# Mutating a helical minibinder against a Haloferula acetyltransferase

The binder covered the end of a helix and the loop that follows it on a GNAT superfamily N-acetyltransferase from Haloferula, with further loops at the edges of the site.

Target sequence: MAEVQVREANAGDAEVLVSLLGQMGYPNASAQVAQRLDQYASTGGRVWVACAGGEVIGFLSFHTQACFHATETLGRITAMCVDGSRRRSGAGRELIRMMEKYAREVGCLRVEVTSGEHRSHEAHRFYEGNGYVRKSVRFVKSLE

Starting binder, 64 residues: SAAEEAMAGFDPEQRAMFRRLAEHYEQGGAKQIREFARKTGDPEVKEVMRAALRYGDREKARRQ

Predicted starting complex, target first:
Amino acid sequence: MAEVQVREANAGDAEVLVSLLGQMGYPNASAQVAQRLDQYASTGGRVWVACAGGEVIGFLSFHTQACFHATETLGRITAMCVDGSRRRSGAGRELIRMMEKYAREVGCLRVEVTSGEHRSHEAHRFYEGNGYVRKSVRFVKSLE
Amino acid sequence: SAAEEAMAGFDPEQRAMFRRLAEHYEQGGAKQIREFARKTGDPEVKEVMRAALRYGDREKARRQ
Repeated sequence: MAEVQVREANAGDAEVLVSLLGQMGYPNASAQVAQRLDQYASTGGRVWVACAGGEVIGFLSFHTQACFHATETLGRITAMCVDGSRRRSGAGRELIRMMEKYAREVGCLRVEVTSGEHRSHEAHRFYEGNGYVRKSVRFVKSLE
Repeated sequence: SAAEEAMAGFDPEQRAMFRRLAEHYEQGGAKQIREFARKTGDPEVKEVMRAALRYGDREKARRQ
């Protein structure tokens, strides 16, 4: 039973993040990911990685959003992936825990994440098991 | 077109994913996409990856 530790991502994690992002359907180059980490942080975002035995096995990216019509800061999980071979490690829960601690520190009263309605029940059970409630339907339109 | 046929039934988000993967294949990333497809825990993503691989393989064979 390897302990999972969570820390902020850095440029040295770029190669493993390429693999995790690719598993989500987002191919990237290592240099692009390293640059994006800096850009994401500069706009108030945070990226954490979960490590087991010194090996990065998952990540979570988070960003705050200001509301136009209210003085409320909204927290949003923008991406999350645990390596497919490591799903029972507890990494997802530890990533959520770290992100929620940070979200509270920066004043978020709630956190949102998008999970497709027809995606696997596993993803939905994961979020529900971490206290998330299904609230809405997401509409998407191509502008191409 | 062959690309439109390969994307038949995909929604806008899946089509965007297919195009990114097909482009990556053209840049020499076929092996990496196969690895991603093997590792991913998301069946919907895997389906799009497989479609992009089939399309890329076919386009590569046509040019040879």

On the target, the helix presented Ser19, Gly22, Gln23 and Met24, and the loop continued through Gly25, Tyr26 and Pro27. Binder helix 2 lay along this loop, while helices 3 and 4 and their connecting turn met the target helix. All structures and outcomes here came from computer prediction, and none was measured in a laboratory.

Each step mutated the binder and was compared with the baseline, the best design up to that point.

## Step 1: leucine 21 to phenylalanine, phenylalanine 36 to tryptophan

Predicted binding was improved, and the pair entered the baseline. In helix 2, Leu21 had contacted target Pro27, whereas Phe21 also covered Gly25. In helix 3, Trp36 kept its predecessor's contacts with target Ser19 and Gly22 and added Gln23 and Pro27. Flat rings suit the backbone that glycine leaves exposed, so either mutation may have contributed.

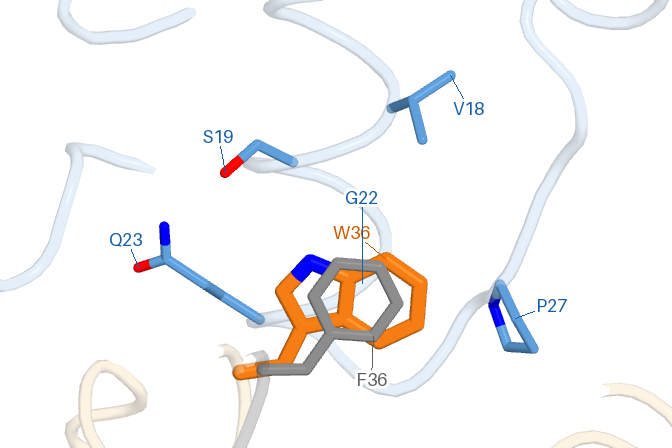
Phenylalanine 36 to tryptophan near target Ser19, Gly22, Gln23 and Pro27, with the old side chain gray, the new one orange and target residues blue. Throughout, dashed lines are the polar contacts of just the one model drawn; only those that persist from model to model count as bonds in the text.

## Step 2: glutamate 13 to tryptophan, histidine 24 to phenylalanine, glutamate 44 to histidine, arginine 50 to glutamate

These mutations were predicted to stabilize the complex and were carried forward. Position 13 exchanged a salt bridge with target Arg138 for glancing contact with Tyr26 and Arg119. Phe24 lay against target Pro27, as the histidine had. His44 only grazed target His118, where the glutamate had rested on Arg119, and position 50 made no lasting contact. The contacts did not explain the gain.

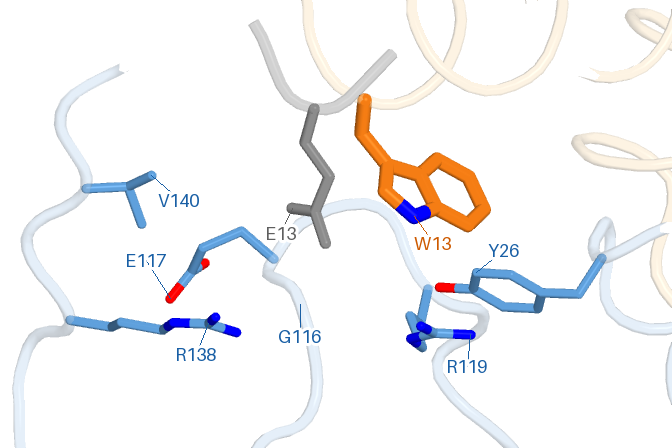
Glutamate 13 to tryptophan, with target Tyr26, Arg119 and Arg138.

## Step 3: aspartate 11 to asparagine, phenylalanine 24 to valine, lysine 39 to glutamate

Predicted binding was greatly reduced, and the baseline stood. The variant could not be placed reliably on the target. Previously, Asp11 had brushed target His118, Phe24 had covered Pro27 and Lys39 had leaned on Gln23. Losing the ring or reversing the charge could have been responsible.

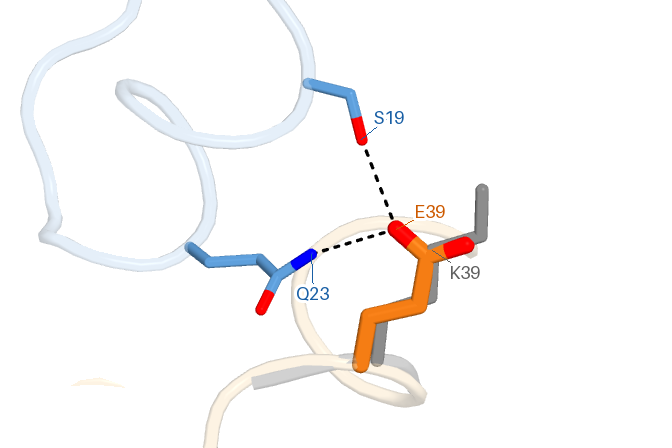
Lysine 39 to glutamate, with target Ser19 and Gln23.

## Step 4: arginine 20 to methionine, lysine 39 to phenylalanine

The pair was expected to hurt severely and was discarded. No dependable binding position emerged. Arg20 had hydrogen-bonded to the backbone of target Gly25 while lying across Tyr26 and Pro27, and methionine cannot donate that bond. A bulky ring also replaced the lysine beside target Gln23.

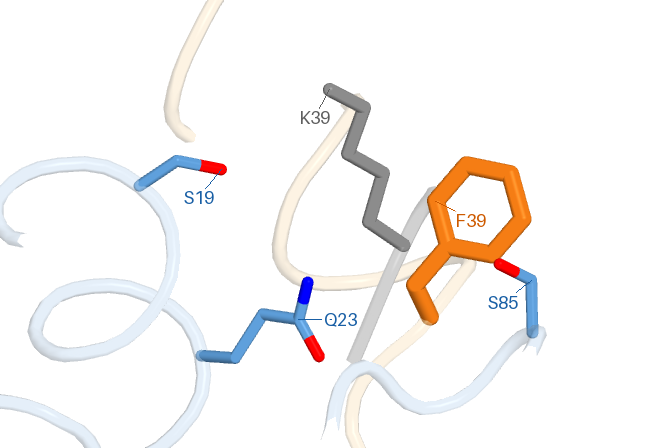
Lysine 39 to phenylalanine, with target Ser19, Gln23 and Ser85.

## Step 5: methionine 17 to leucine, arginine 20 to glutamine, phenylalanine 21 to alanine, valine 45 to lysine

This set was predicted to destabilize the complex strongly and was dropped. Its placement was uncertain. The original residues at 17, 20 and 21 had all met target Gly25, and Val45 had touched target Met24. The mutations plausibly stripped cover from the loop and put a charge into a nonpolar contact.

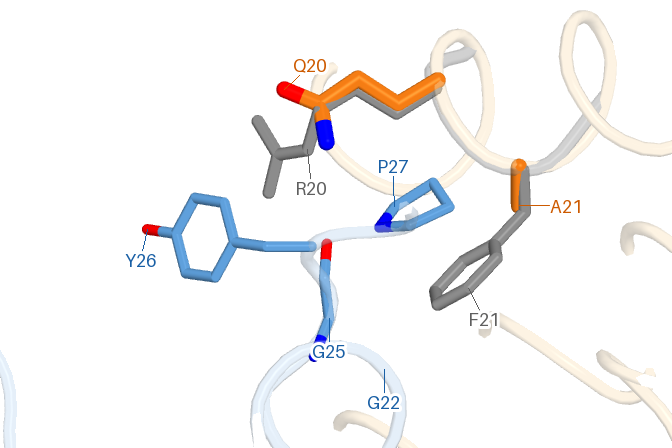
Arginine 20 to glutamine and phenylalanine 21 to alanine, laid onto the earlier design's pose, with target Gly25, Tyr26 and Pro27.

## Step 6: arginine 20 to proline, phenylalanine 21 to valine

Predicted binding was reduced, so neither was kept. Pro20 lost the hydrogen bond to target Gly25 and scarcely reached Pro27. Val21 retained Pro27 but left Gly25, and binder Trp36 lost target Ser19. Proline may also have strained helix 2.

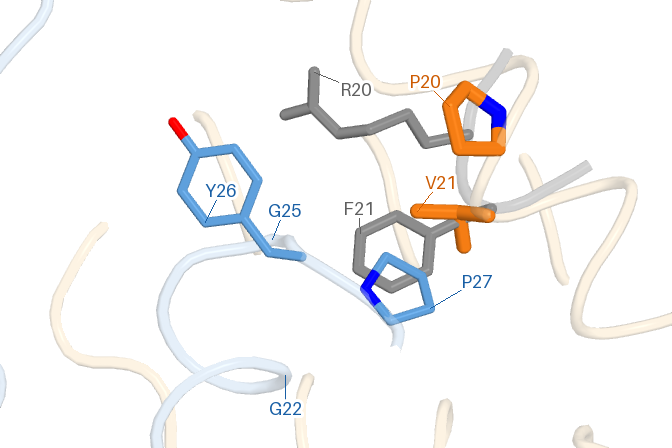
Arginine 20 to proline and phenylalanine 21 to valine, with target Gly25, Tyr26 and Pro27.

## Step 7: methionine 17 to phenylalanine, phenylalanine 24 to leucine, lysine 39 to aspartate

A large drop in predicted binding left the baseline in place. The mutations altered contacts with target Gly25, Pro27 and Gln23, respectively, and no trustworthy arrangement remained. As in step 3, removal of the Phe24 ring coincided with an acid at 39, so their effects could not be separated.

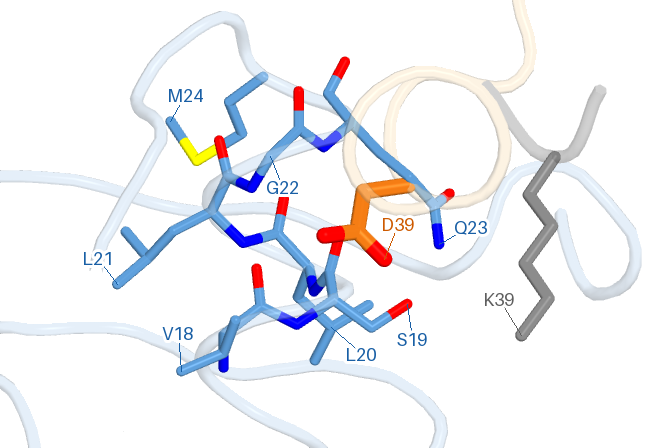
Lysine 39 to aspartate, laid onto the earlier design's pose, with target Ser19, Gly22 and Gln23.

## Step 8: phenylalanine 21 to methionine, lysine 39 to valine, methionine 49 to phenylalanine

The combination was expected to hurt and was set aside. Met21 preserved contact with target Gly25 and Pro27, Val39 added Gly84 to Gln23, and Phe49 reached Gln23 and Gly25, where the methionine had only skimmed Gly22. However, binder Thr40 lost its hydrogen bond to the target Gln23 backbone, Arg20 left Pro27 and Trp36 left Ser19. The new contacts apparently did not offset these losses.

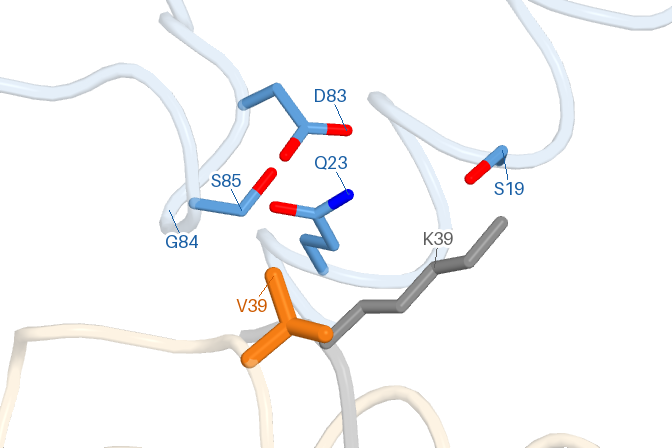
Lysine 39 to valine, with target Gln23 and Gly84.

## Step 9: glutamine 32 to asparagine, lysine 39 to alanine, glycine 41 to tyrosine

Predicted binding was essentially unchanged, and the baseline was retained. Position 32 stayed clear of the target, and Ala39 still touched Gln23, suggesting that the lysine charge was dispensable here. Tyr41 settled against target Gly84, Ser85 and Arg87, a loop the glycine had hardly reached, without evident net benefit.

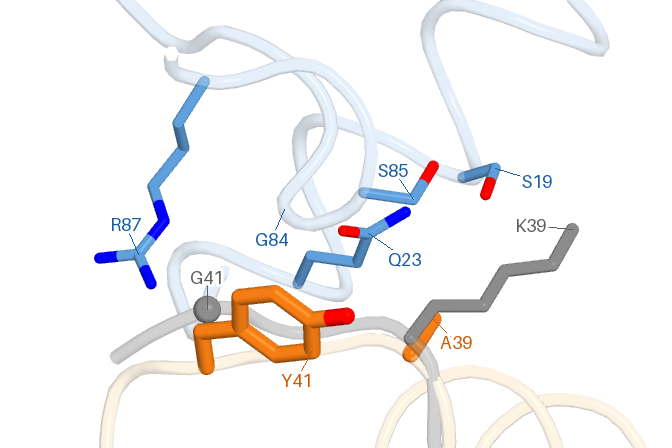
Lysine 39 to alanine and glycine 41 to tyrosine, with target Gln23, Gly84, Ser85 and Arg87.

## Step 10: methionine 17 to alanine, glycine 41 to asparagine, valine 45 to aspartate

The complex was predicted to be much less stable, and the mutations were rejected. The binder had no reliable placement. Met17 had rested on target Gly25, Gly41 near Gly84 and Arg87, and Val45 on Met24. Burying a carboxylate against methionine is costly, making Asp45 a plausible cause.

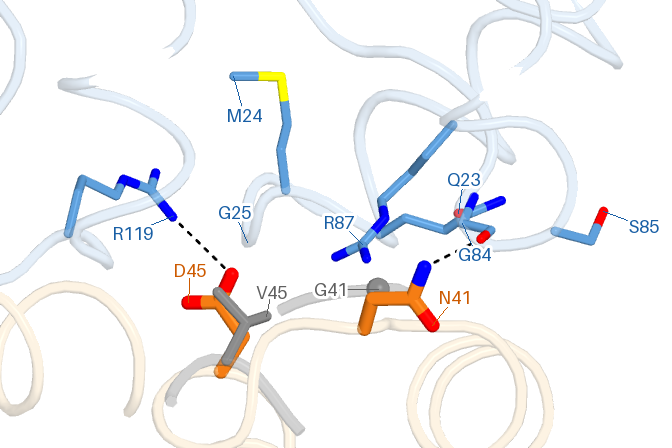
Valine 45 to aspartate and glycine 41 to asparagine, with target Met24, Gly84 and Arg87.

## Step 11: proline 12 to glutamate, tryptophan 13 to histidine

The pair was expected to help and became part of the baseline. His13 sat against target His118, replacing the tryptophan's marginal contacts with Tyr26 and Arg119. Position 12 made no persistent target contact before or after, so any effect there was probably indirect, perhaps through the start of helix 2.

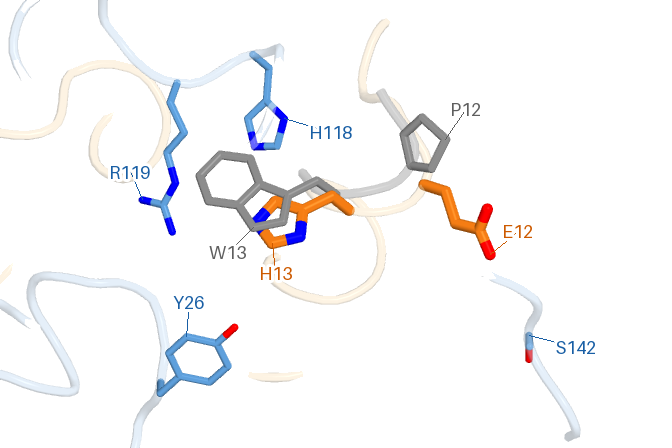
Proline 12 to glutamate and tryptophan 13 to histidine, with target Tyr26, His118 and Arg119.

## Step 12: aspartate 11 to serine, threonine 40 to serine, aspartate 42 to glutamate

Predicted binding fell, and the baseline held. Ser11 gave up a faint contact with target His118, Ser40 preserved both the hydrogen bond and the packing at Gln23, and Glu42 turned a slight touch on Arg119 into a salt bridge. These contacts offered no clear reason for the decline.

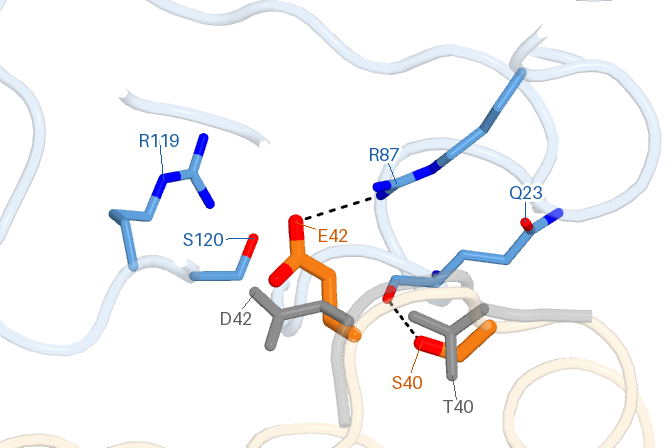
Threonine 40 to serine and aspartate 42 to glutamate, with target Gln23 and Arg119.

## Step 13: glutamine 32 to tryptophan, lysine 39 to serine, threonine 40 to leucine, valine 45 to leucine

These mutations were expected to hurt substantially and were not adopted. The binding position became uncertain. Gln32 had grazed target Val18, and Lys39 had contacted Gln23 and shared a backbone hydrogen bond with Gly84. Leu40 lacked the hydroxyl suited to bonding with the target Gln23 backbone, and Leu45 may have fitted less well against Met24.

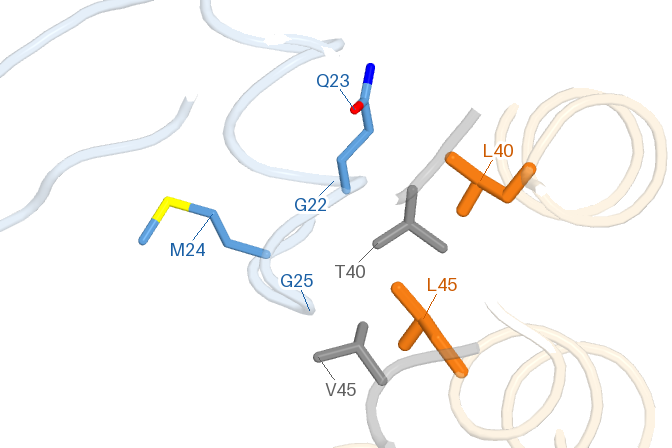
Threonine 40 to leucine and valine 45 to leucine, with target Gln23 and Met24.

## Step 14: histidine 13 to tryptophan, methionine 17 to alanine, glutamine 32 to glutamate

Predicted binding improved, and all three joined the baseline. Position 13 moved from target His118 onto Gly25 and Tyr26, forming a hydrogen bond with the latter. Ala17 nearly withdrew from target Gly25, and Glu32 lost a slight contact with Val18. Tryptophan had only skimmed this loop alongside Met17, so the smaller alanine, one helical turn away, probably made room for it. This also suggested that Ala17 alone did not explain step 10.

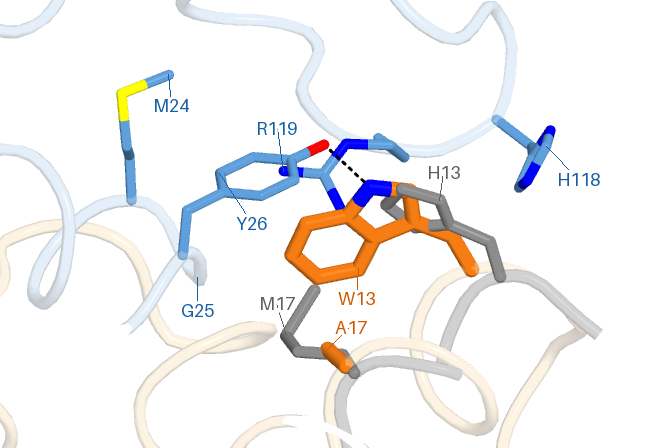
Histidine 13 to tryptophan and methionine 17 to alanine, with target Gly25, Tyr26 and His118.

## Step 15: arginine 20 to methionine, methionine 49 to tyrosine

The pair sharply reduced predicted binding and was dropped. No credible placement was found. As in step 4, Met20 removed the hydrogen-bond donor facing target Gly25. Tyr49 also added bulk near target Gly22 and Gln23, which Met49 had touched only lightly.

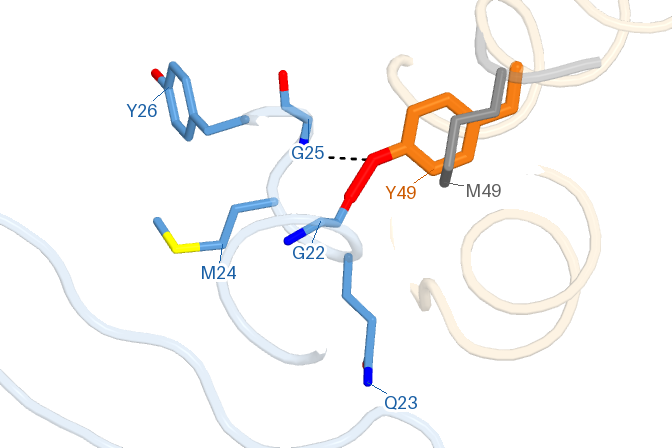
Methionine 49 to tyrosine, with target Gly22, Gln23 and Gly25.

## Step 16: tryptophan 13 to leucine, histidine 44 to tryptophan, valine 45 to leucine, methionine 49 to asparagine

Marked destabilization was predicted, and the baseline was kept. Leu13 left target Gly25 and Tyr26 for His118, forfeiting the hydrogen bond. Trp44 engaged target His118 more fully than histidine had, and Leu45 added Gly25 to Met24. Asn49 lost the methionine's light contacts, and binder Gly41 lost a backbone hydrogen bond to target Arg87. The added packing seemed a poor exchange for those bonds.

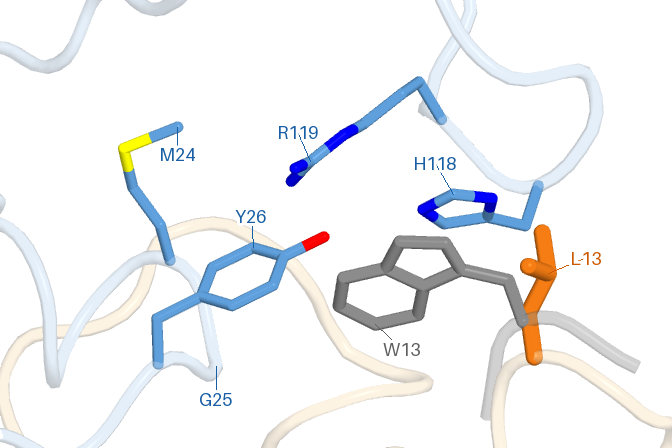
Tryptophan 13 to leucine, with target Gly25, Tyr26 and His118.

## Step 17: arginine 20 to aspartate, phenylalanine 21 to tyrosine

These mutations lowered predicted binding and were not retained. Asp20 kept only target Pro27, losing Tyr26 and the bond to Gly25. Tyr21 maintained the ring contacts and added hydrogen bonds to the target backbone at Gly22 and Gly25. However, binder Trp13 lost target Tyr26 and Trp36 lost Val18, suggesting that the new bonds could not replace the arginine's hold on the loop.

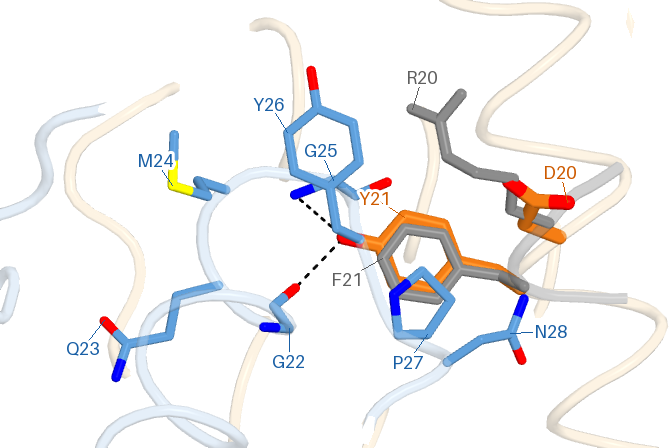
Arginine 20 to aspartate and phenylalanine 21 to tyrosine, with target Gly22, Gly25, Tyr26 and Pro27.

## The resulting design and the target's preferences

The best design came from step 14 and also carried mutations from steps 1, 2 and 11. Its interface was modelled with confidence, and its predicted binding was greatly improved over the start.

Final binder: SAAEEAMAGFDEWQRAAFRRFAEFYEQGGAKEIREWARKTGDPHVKEVMEAALRYGDREKARRQ

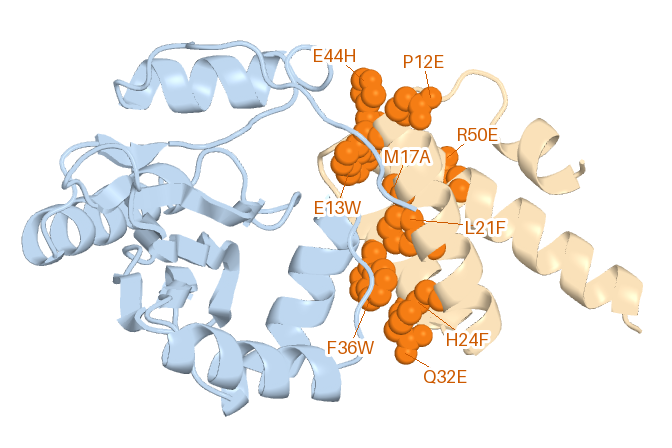
The whole final complex, with the target pale blue, the binder pale orange and side chains that differ from the start as orange spheres.

Because mutations always came in groups, preferences at single positions remained inferences. The predictions favored aromatic cover of the target helix end and loop: Phe21 over Gly25 and Pro27, Phe24 over Pro27 and Asn28, and Trp36 from Val18 to Pro27. They also favored Trp13 against target Tyr26 when paired with a small residue at binder position 17.

Hydrogen bonds to the target backbone accompanied this packing, from binder Arg20 to Gly25 and from Thr40 to Gln23, while the Gly41 backbone bonded to target Arg87. Compact, nonpolar Val45 suited target Met24, and binder position 39 tolerated alanine as well as lysine beside Gln23.

The predictions argued against replacing Arg20 or Val45, removing the rings at 21 or 24, placing an acid at 39, or adding an aromatic at 49. Extra contacts with target Gly84, Ser85 or Arg119 brought no evident gain, so the favored design concentrated its hold on the target stretch from Val18 to Asn28.